# Mutating a minibinder against an Hsp20/alpha crystallin family protein

The target is an Hsp20/alpha crystallin family protein from Haloarculaceae.

Target sequence: MTPRRETSPSRRRATTRPPTTGVPFPVDVVDHGDEYFVAAELPGIRKQDIDVTVWRNRVRIVADTDGDVTEGTYLRRERGLPGRSRVVHLPEEVEHDAVEASYDEDGVLRLTLRKRARRRRVDVS

Starting binder: GEEFVEEIFTVDVTFADGTKQTLEIPFLIPEEMYTDPGARLTLNATATVDEKTNKAFVALEAMIRRNGKRRFADLFLTYDADGNLLSKEYEQD

Structure prediction before any mutation:
């Protein structure tokens, strides 16, 4: 079967065909009522090479390292490094100042994100 | 006068009911992200299906890295299981 070709610029570049859908690293999202728990499997990554950005109802997780094989020629390259990034969509907006993050020896990044309050709680003194 | 490169992303989605869709998504990426000789461009695509609503969230991302600093262009989309586009949002920092 021969697909029909088009002359778009995207076909003329070395990187013109981005990879098909696939998760760069597995992520679980759990709704704990007042907060979301997010777990991302990032084995073999140093903590300083992980960046987490939170805005509105989205979390971006970047695992980007400069550590590459310095010599030789790849015969197979199945690791997604460098440049792995993922945006996680959350059902509700979160407070960007109330994010807790840890990256443990098991290679799992764990985030706790508080949902944005819809009404203010008032303490009566 | 903005200049863009059109990249066509092929995104395969298996929905919660087993329905499969192959989505062909044009993503207009600023040409400057391709032309910076000291920078590295990375293109990522992810799709996840909400098991409760049977909708797919698709994130297309262009990331450029230079001297430890990153810049992003993102296209966020939501599809139903019939392949209909429900929402589309472009963000650039």
């Amino acid at each position: 079967m021969t697909p029909r070709r088009e002359t778009s610029p995207s076909r003329r570049r070395a990187t013109t065909r981005p990879p098909t859908t696939g998760v760069p690293f597995p992520v679980d999202v759990v709704d704990h009522g007042d907060e979301y728990f997010v777990a991302a499997e990032l084995p073999g990554i140093r903590k300083q090479d992980i960046d987490v950005t939170v805005w509105r109802n989205r979390v971006r997780i970047v695992a980007d390292t400069d550590g590459d094989v310095t010599e030789g020629t790849y015969l197979r390259r199945e690791r997604g490094l460098p440049g792995r990034s993922r945006v996680v969509h959350l059902p509700e907006e979160v407070e960007h100042d109330a994010v807790e993050a840890s990256y443990d020896e098991d290679g799992v990044l764990r985030l706790t994100l508080r949902k944005r309050a819809r009404r203010r709680r008032v303490d009566v003194s | 006068g903005e200049e863009f490169v059109e990249e066509i992303f092929t995104v395969d989605v298996t929905f919660a009911d087993g329905t499969k869709q192959t989505l062909e998504i044009p993503f207009l990426i600023p040409e400057e992200m391709y032309t910076d000789p000291g920078a590295r461009l990375t293109l990522n695509a992810t799709a996840t299906v909400d098991e409760k609503t049977n909708k797919a969230f698709v994130a297309l991302e262009a990331m450029i890295r230079r001297n430890g600093k990153r810049r992003f262009a993102d296209l966020f989309l939501t599809y139903d299981a019939d392949g209909n586009l429900l929402s589309k949002e472009y963000e650039q920092d």

All structures and binding effects here are computed predictions, and none is an experimental measurement.

## T42S + F57Y

We begin with T42S + F57Y, and predicted affinity stays about the same. On the binder's third strand, Thr42 only grazes the target's Gly83, and serine is similarly marginal, brushing Pro82 as well. On the fourth strand, Tyr57 rests against the target's His89 just as phenylalanine does, so its added hydroxyl appears to find little to do. The starting design remains the running best.

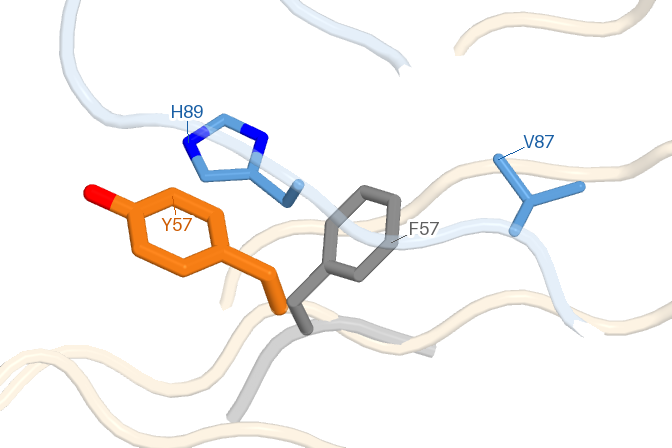
F57Y beside the target's Val87 and His89, with the old side chain gray, the new one orange and target residues blue. Each close-up shows one of several predicted models, with close polar atoms joined by dashes; a bond that most other predictions lack is treated as absent in the text.

## L43A + R65L

L43A + R65L is predicted to impair binding. The binder's Leu43 packs against the target's Pro18, while its Arg65 forms salt bridges with the target's Asp64 and Asp66. Neither replacement keeps a steady contact: alanine is short, and leucine has no charge to offer. The binder also shifts, taking its Thr46 off the target's Pro24 and Arg86. We cannot divide the blame between the mutations, and we keep neither.

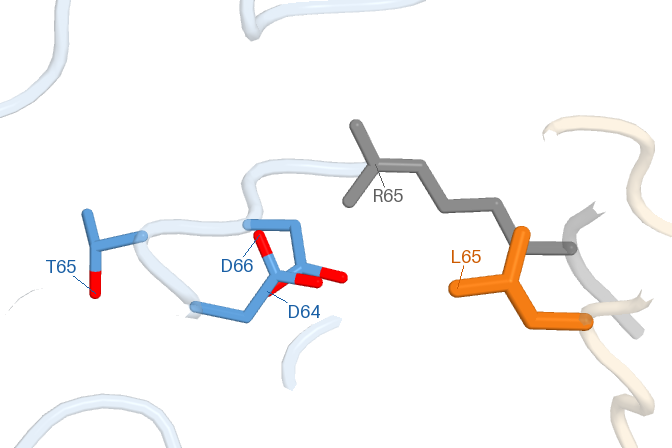
R65L near the target's Asp64, Thr65 and Asp66.

## E7K

With E7K, computed binding is essentially unchanged. Glu7, on the binder's first strand, lies against the target's Thr16. Lysine finds other partners, making a salt bridge to the target's Glu6 and a hydrogen bond to Ser10. These look attractive, but they replace an existing contact and bring no net benefit, so Glu7 stays.

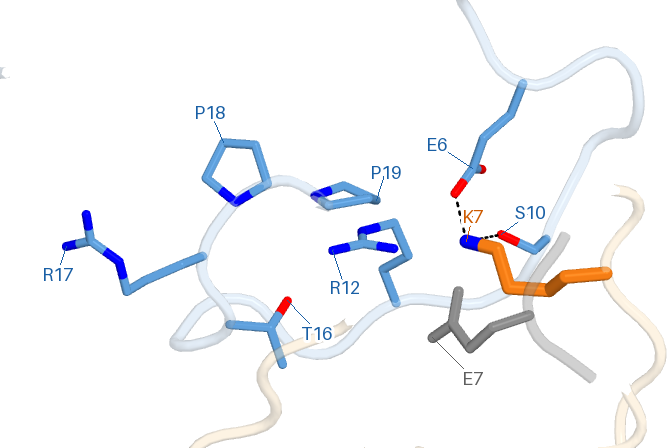
E7K with target residues including Glu6, Ser10 and Thr16.

## L43R + F72N

L43R + F72N leaves predicted affinity about where it was. The binder's Arg43 gives up leucine's contact with the target's Pro18 and just skims Pro19. On the fifth strand, Phe72 covers the target's Arg60 and Val62, whereas the smaller asparagine reaches only Arg60.

The binder repositions. Its Arg70 loses a salt bridge to the target's Asp64 and approaches the like-charged Arg60, but hydrogen bonds appear from Arg70 to the target's Thr53 and from the binder's Glu7 to Thr16. Gains may offset losses. The running best stands.

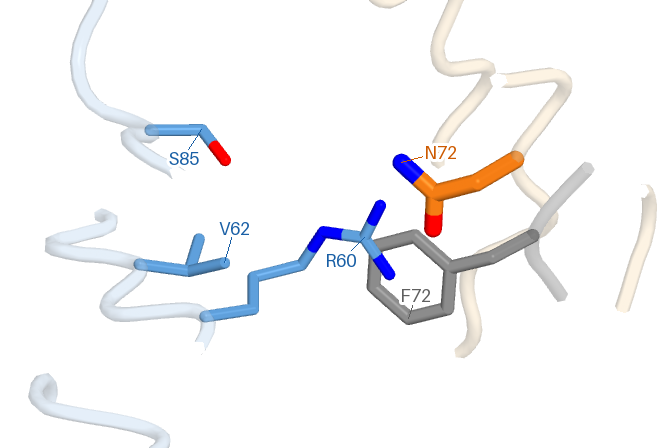
F72N with the target's Arg60, Val62 and Ser85.

## N44G

N44G makes no appreciable difference to computed binding. Asn44, on the binder's third strand, is only lightly in touch with the target's Gly83 and Ser85, so removing its side chain probably sacrifices little. Elsewhere, the binder's Val5 meets the target's Arg13 and its Met63 meets Ser85, to no overall advantage. We keep the asparagine.

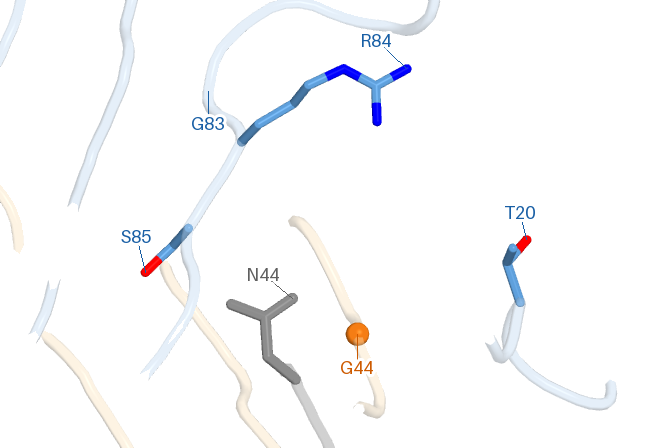
N44G near the target's Thr20, Gly83, Arg84 and Ser85.

## F72E + E89D

For F72E + E89D, predicted affinity falls sharply. No reliable bound arrangement emerges, so we can reason only from the original contacts. Glutamate at binder position 72 could pair with the target's Arg60, but it would put a charge beside the nonpolar Val62. On the sixth strand, shortening Glu89 to aspartate could strain its salt bridges to the target's Arg56 and Arg58. Either or both may be responsible, and both are dropped.

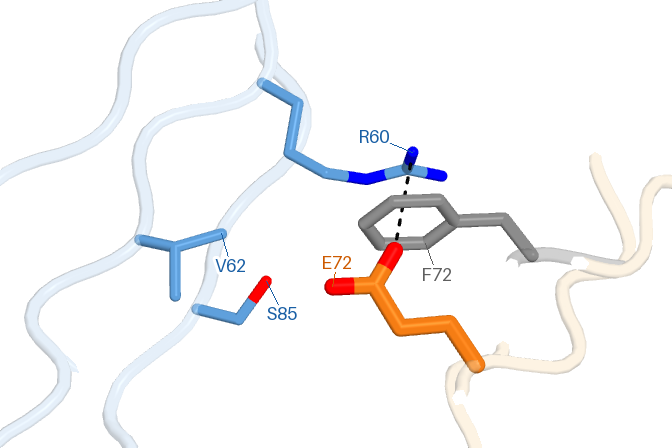
F72E at the target's Arg60, Val62 and Ser85.

## E7R

E7R is neutral for predicted binding. Arginine gives up the glutamate's contact with the target's Thr16 and finds no lasting partner. The binder shifts, and its Thr46 leaves the target's Arg86. With both charge reversals tolerated, position 7 seems to contribute little in this arrangement. Again we keep glutamate.

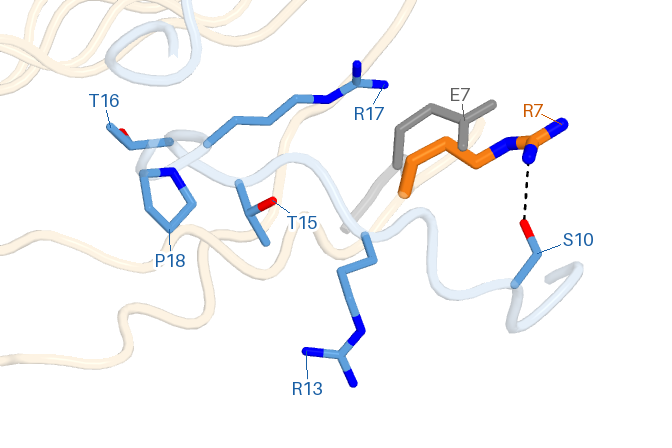
E7R among target residues including Arg13, Thr16 and Pro18.

## F57Y + D74F

F57Y + D74F brings a large predicted loss, and the binder has no dependable placement on the target. Tyr57 was tolerated earlier, which turns suspicion toward D74F without isolating it. Asp74, on the binder's fifth strand, forms a salt bridge with the target's Arg60. Phenylalanine removes that charge pairing and adds a bulky ring. We discard the variant.

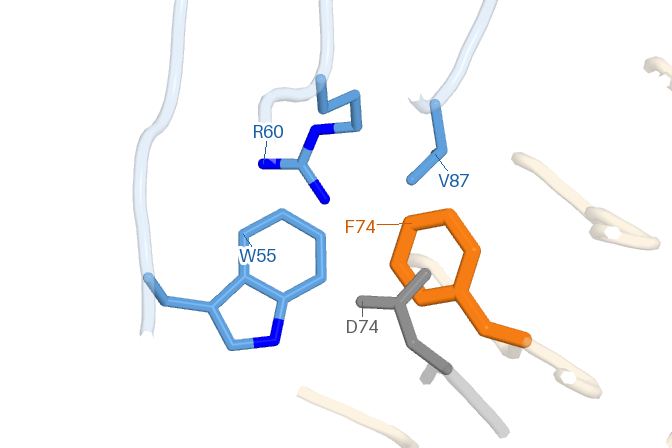
D74F with the target's Trp55, Arg60 and Val87.

## Y34M

Computed binding holds level with Y34M. This position lies in the binder's helix, and neither tyrosine nor methionine makes a persistent contact with the target. There is apparently little here for the swap to disturb, and the running best keeps Tyr34.

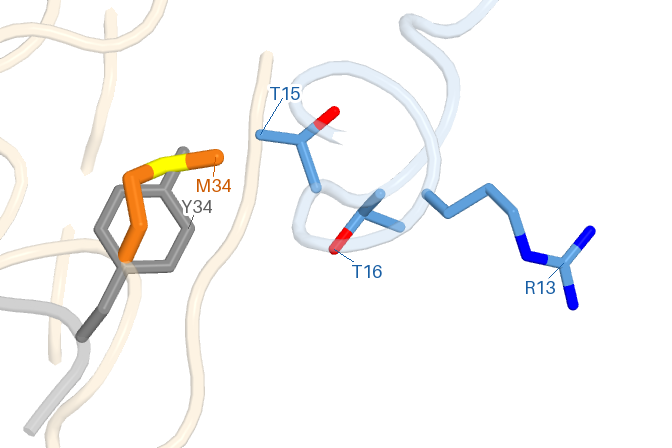
Y34M with the target's Arg13, Thr15 and Thr16.

## E61M + M63L

With E61M + M63L, computed binding goes down steeply. Glu61, on the binder's fourth strand, makes a salt bridge to the target's Arg60 and a hydrogen bond to Ser85. Methionine lies against Ser85 and Arg86 but replaces neither polar interaction. Leu63, meanwhile, keeps methionine's contact with the target's Gly83.

The binder moves, and its Arg40, Arg65 and Arg70 lose their packing against the target's Pro82, Asp64 and Val62, respectively. Removing the carboxylate is the likelier cause, although the branched leucine could contribute. Neither mutation is kept.

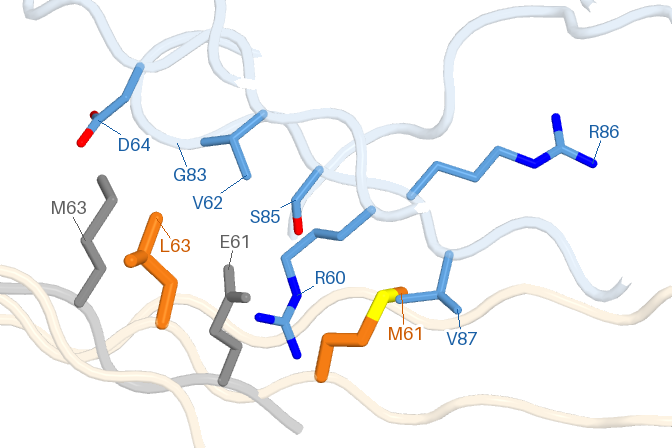
E61M + M63L with target residues including Arg60, Gly83, Ser85 and Arg86.

## T46H + F57Y

T46H + F57Y has no clear effect on predicted affinity. The binder's His46 keeps threonine's contact with the target's Arg86, trades Pro24 for Val23, and hydrogen-bonds to the backbone of Val87. Tyr57 again sits against the target's His89. As the binder shifts, its Arg65 also bonds to the backbone of the target's Thr65. Extra hydrogen bonds need not pay, perhaps because these groups otherwise bond with water. The running best is unchanged.

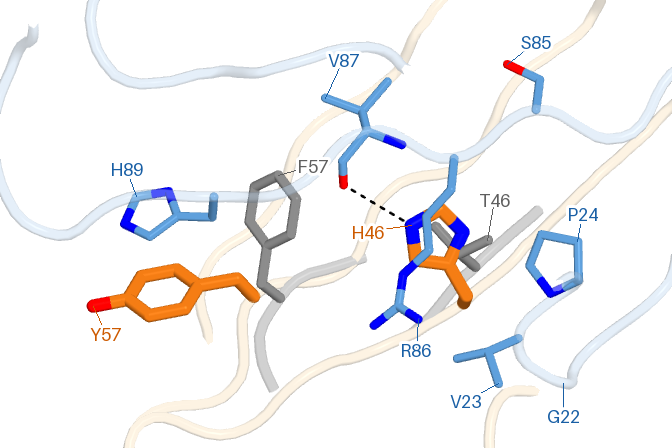
T46H + F57Y with target residues including Val23, Arg86, Val87 and His89.

## R65M + F72L

R65M + F72L is predicted to impair binding severely. The binder's Met65 still touches the target's Asp64 but cannot form arginine's salt bridges, and Leu72 keeps the target's Arg60 while losing Val62. In the shifted complex, the binder's Arg70 loses its salt bridge to the target's Asp64, and its Glu91 loses a hydrogen bond to Trp55.

Asparagine at 72 also lost Val62 without an overall penalty, so that contact alone is a poor explanation. The damage may come from weakening neighboring interactions together. We leave this pair behind.

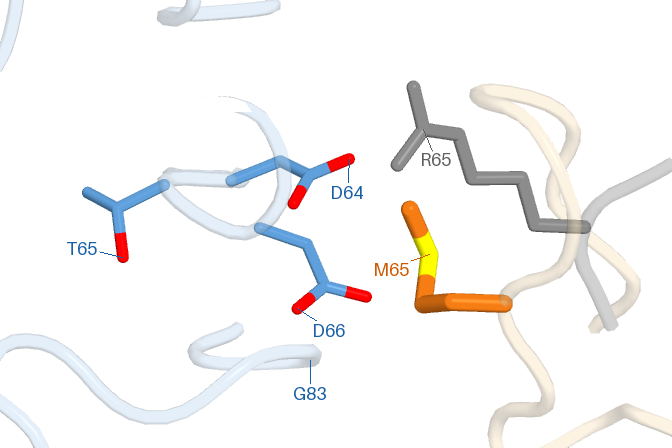
R65M near the target's Asp64, Thr65, Asp66 and Gly83.

## F9M

With F9M, predicted affinity rises. Phe9, on the binder's first strand, packs against the target's Pro18, yet the methionine has no steady target contact at all. The gains are elsewhere in a rearranged complex. The binder's Leu41 now lies against the target's Pro19, and backbone hydrogen bonds join Leu41 to the target's Thr20 and the binder's Leu43 to Gly22.

Perhaps removing the rigid ring lets this target loop settle along the binder's strand edge. The benefit appears indirect, and the F9M variant becomes the running best.

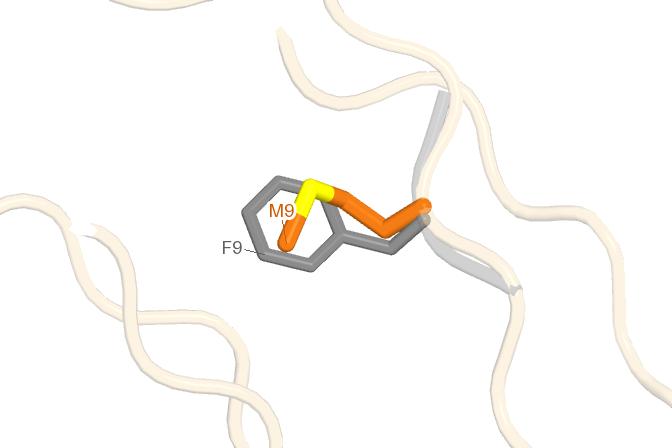
F9M with the old binder laid onto the new pose, and no target residue close enough to be drawn.

## T48I + F57Y

Adding T48I + F57Y gives a predicted gain. In the running best, Thr48 on the third strand hydrogen-bonds to the target's Arg86. Isoleucine instead nestles against Val29, Val88, Leu90 and Pro91, a nonpolar patch well suited to a branched hydrocarbon. At binder position 57, phenylalanine touches the target's Val87 and His89, while tyrosine covers His89, Leu90 and Pro91.

The binder shifts too. Its Leu43 gains the target's Thr21, and its Asn44 gains Pro24 and switches its hydrogen bond from the backbone of Gly83 to that of Ser85. The binder's Thr42 and Thr46 let go of Gly83 and Pro24, respectively. Burying isoleucine is a plausible driver, but neither mutation is tested alone. Both join Met9 in the running best.

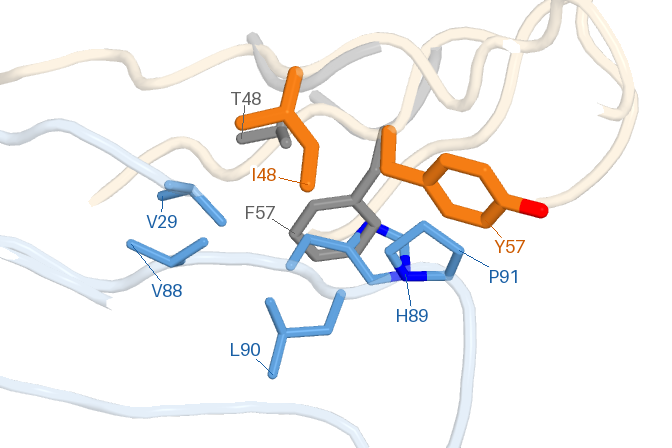
T48I + F57Y against the target's Val29, Val88, His89, Leu90 and Pro91, with the old binder laid onto the new pose.

## E6D + R70D

E6D + R70D leaves computed binding much the same. The binder's Glu6 has no stable partner, and aspartate merely grazes the target's Arg13. Arg70 packs against the target's Val62 and pairs with Asp64, whereas Asp70 loses both interactions and puts like charges close together. The contacts do not explain why this costs so little. We keep neither mutation.

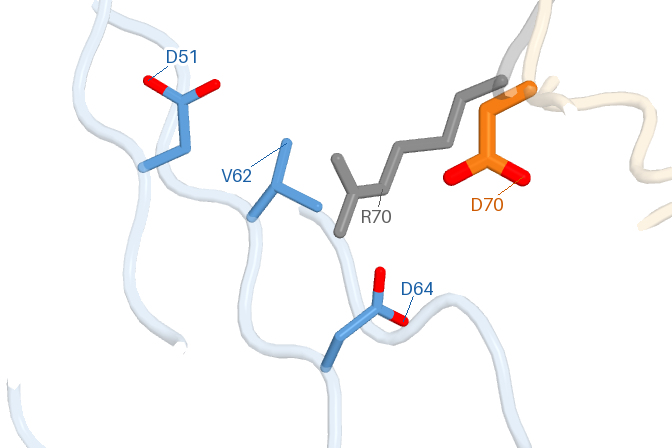
R70D with the target's Asp51, Val62 and Asp64.

## E6Y

Predicted affinity is steady with E6Y. Like the glutamate, tyrosine on the binder's first strand makes no sustained contact with the target. The binder's Thr42 picks up the target's Thr20, and its Phe76 picks up Trp55, but these changes elsewhere yield no net gain. Glu6 stays.

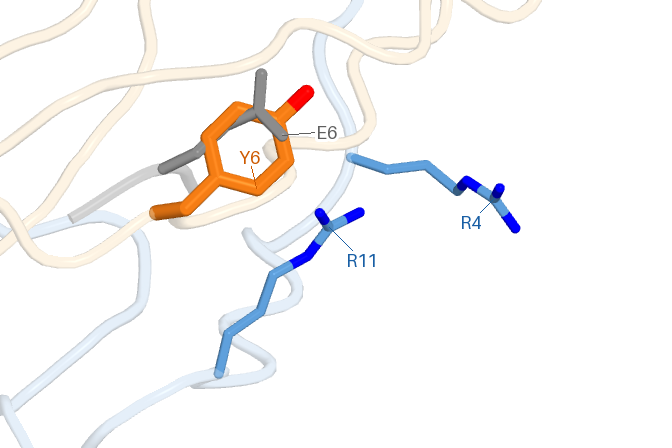
E6Y near the target's Arg4 and Arg11.

## R65F

R65F has little effect on computed binding. The binder loses its salt bridges from this position to the target's Asp64 and Asp66, and shifts, with the new ring against Pro82. Aromatic rings pack well on proline, which may compensate, or the salt bridges may be worth little in this background. The running best retains Arg65.

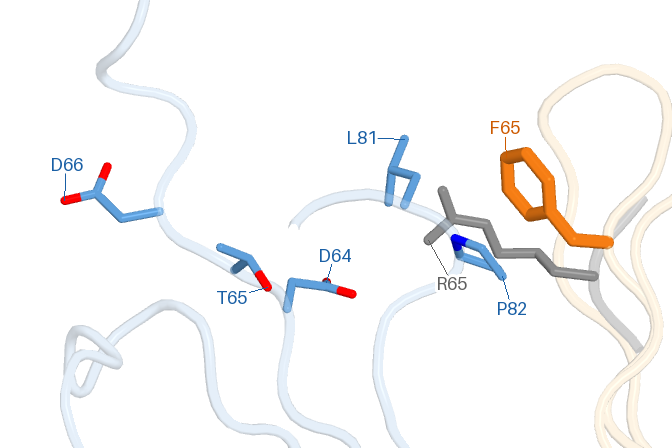
R65F with target residues including Asp64, Asp66 and Pro82.

## Y57W + R65Y

Y57W + R65Y produces neither a predicted gain nor a loss. The binder's Trp57 covers the same target residues as tyrosine, His89, Leu90 and Pro91, so the larger ring recruits no new partner. In a shifted complex, Tyr65 trades the salt bridges for packing against the target's Pro82 and Gly83. We carry neither forward.

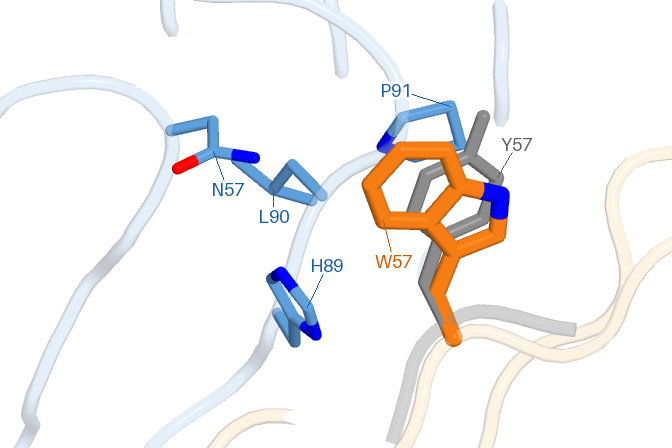
Y57W with the target's Asn57, His89, Leu90 and Pro91.

## R65E

With R65E, predicted binding is again about the same. Glutamate abandons the target's Asp64 and Asp66 and only brushes Arg84, while the binder's Met63 loses the target's Gly83. Since even a charge reversal without new packing is tolerated, Arg65's salt bridges appear dispensable here. The earlier losses involving this position came with second mutations and a different background. The running best stands.

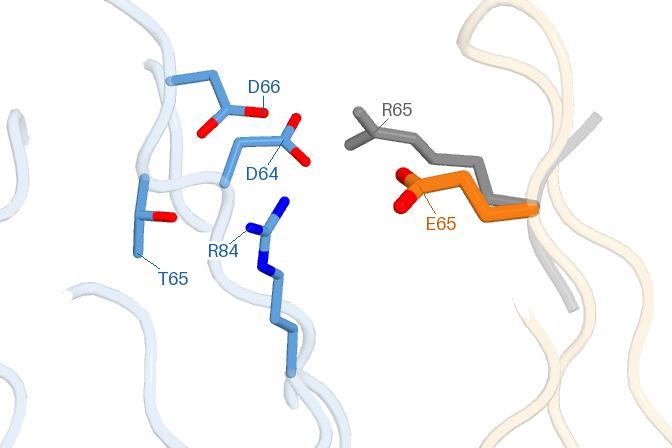
R65E with the target's Asp64, Thr65, Asp66 and Arg84.

## What this target wants from a binder

The best design overall carries F9M + T48I + F57Y. Its predicted binding is far better than that of the starting design, and its interface is modelled with confidence.

Final binder: GEEFVEEIMTVDVTFADGTKQTLEIPFLIPEEMYTDPGARLTLNATAIVDEKTNKAYVALEAMIRRNGKRRFADLFLTYDADGNLLSKEYEQD

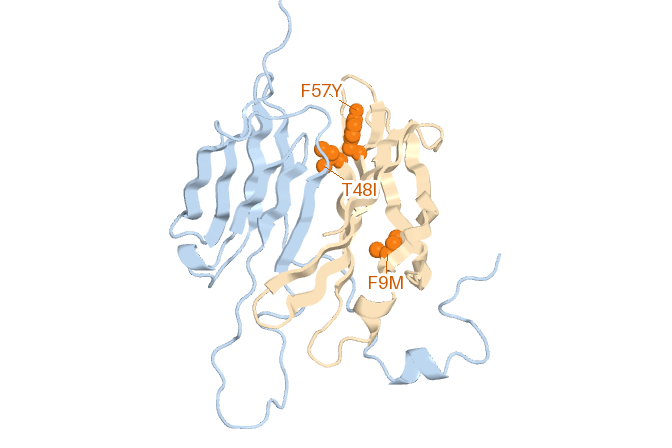
The whole final complex, with the target pale blue, the binder pale orange and side chains that differ from the start shown as orange spheres.

The predictions favor nonpolar packing around the target's Val29, Val88, Leu90 and Pro91. The binder supplies a branched hydrophobic residue at 48 and an aromatic one at 57, which also covers His89, and tryptophan there offers no evident advantage over tyrosine. They also favor a free strand edge, where the binder's Leu41 and Leu43 make backbone hydrogen bonds with the target's Thr20 and Gly22. That pairing appears when methionine replaces phenylalanine at 9.

Beside this, the predictions favor acidic side chains facing the target's arginines. The binder's Glu61 and Asp74 pair with Arg60, and its Glu89 and Glu91 with Arg56 and Arg58. Its Phe72 lies against Arg60, and Phe76, itself untested, against Arg58, Val87 and His89.

The changes to avoid are hydrophobic replacements at 61 or 74, an acid at 72 together with a shortened one at 89, and aliphatic replacements at 65 combined with smaller nonpolar residues at 43 or 72. Each predicted loss comes from a pair of mutations, so the individual culprits remain uncertain. Binder positions 6, 7, 34, 65 and 70 tolerate change in at least one background, but none of the substitutions tried there improves predicted binding.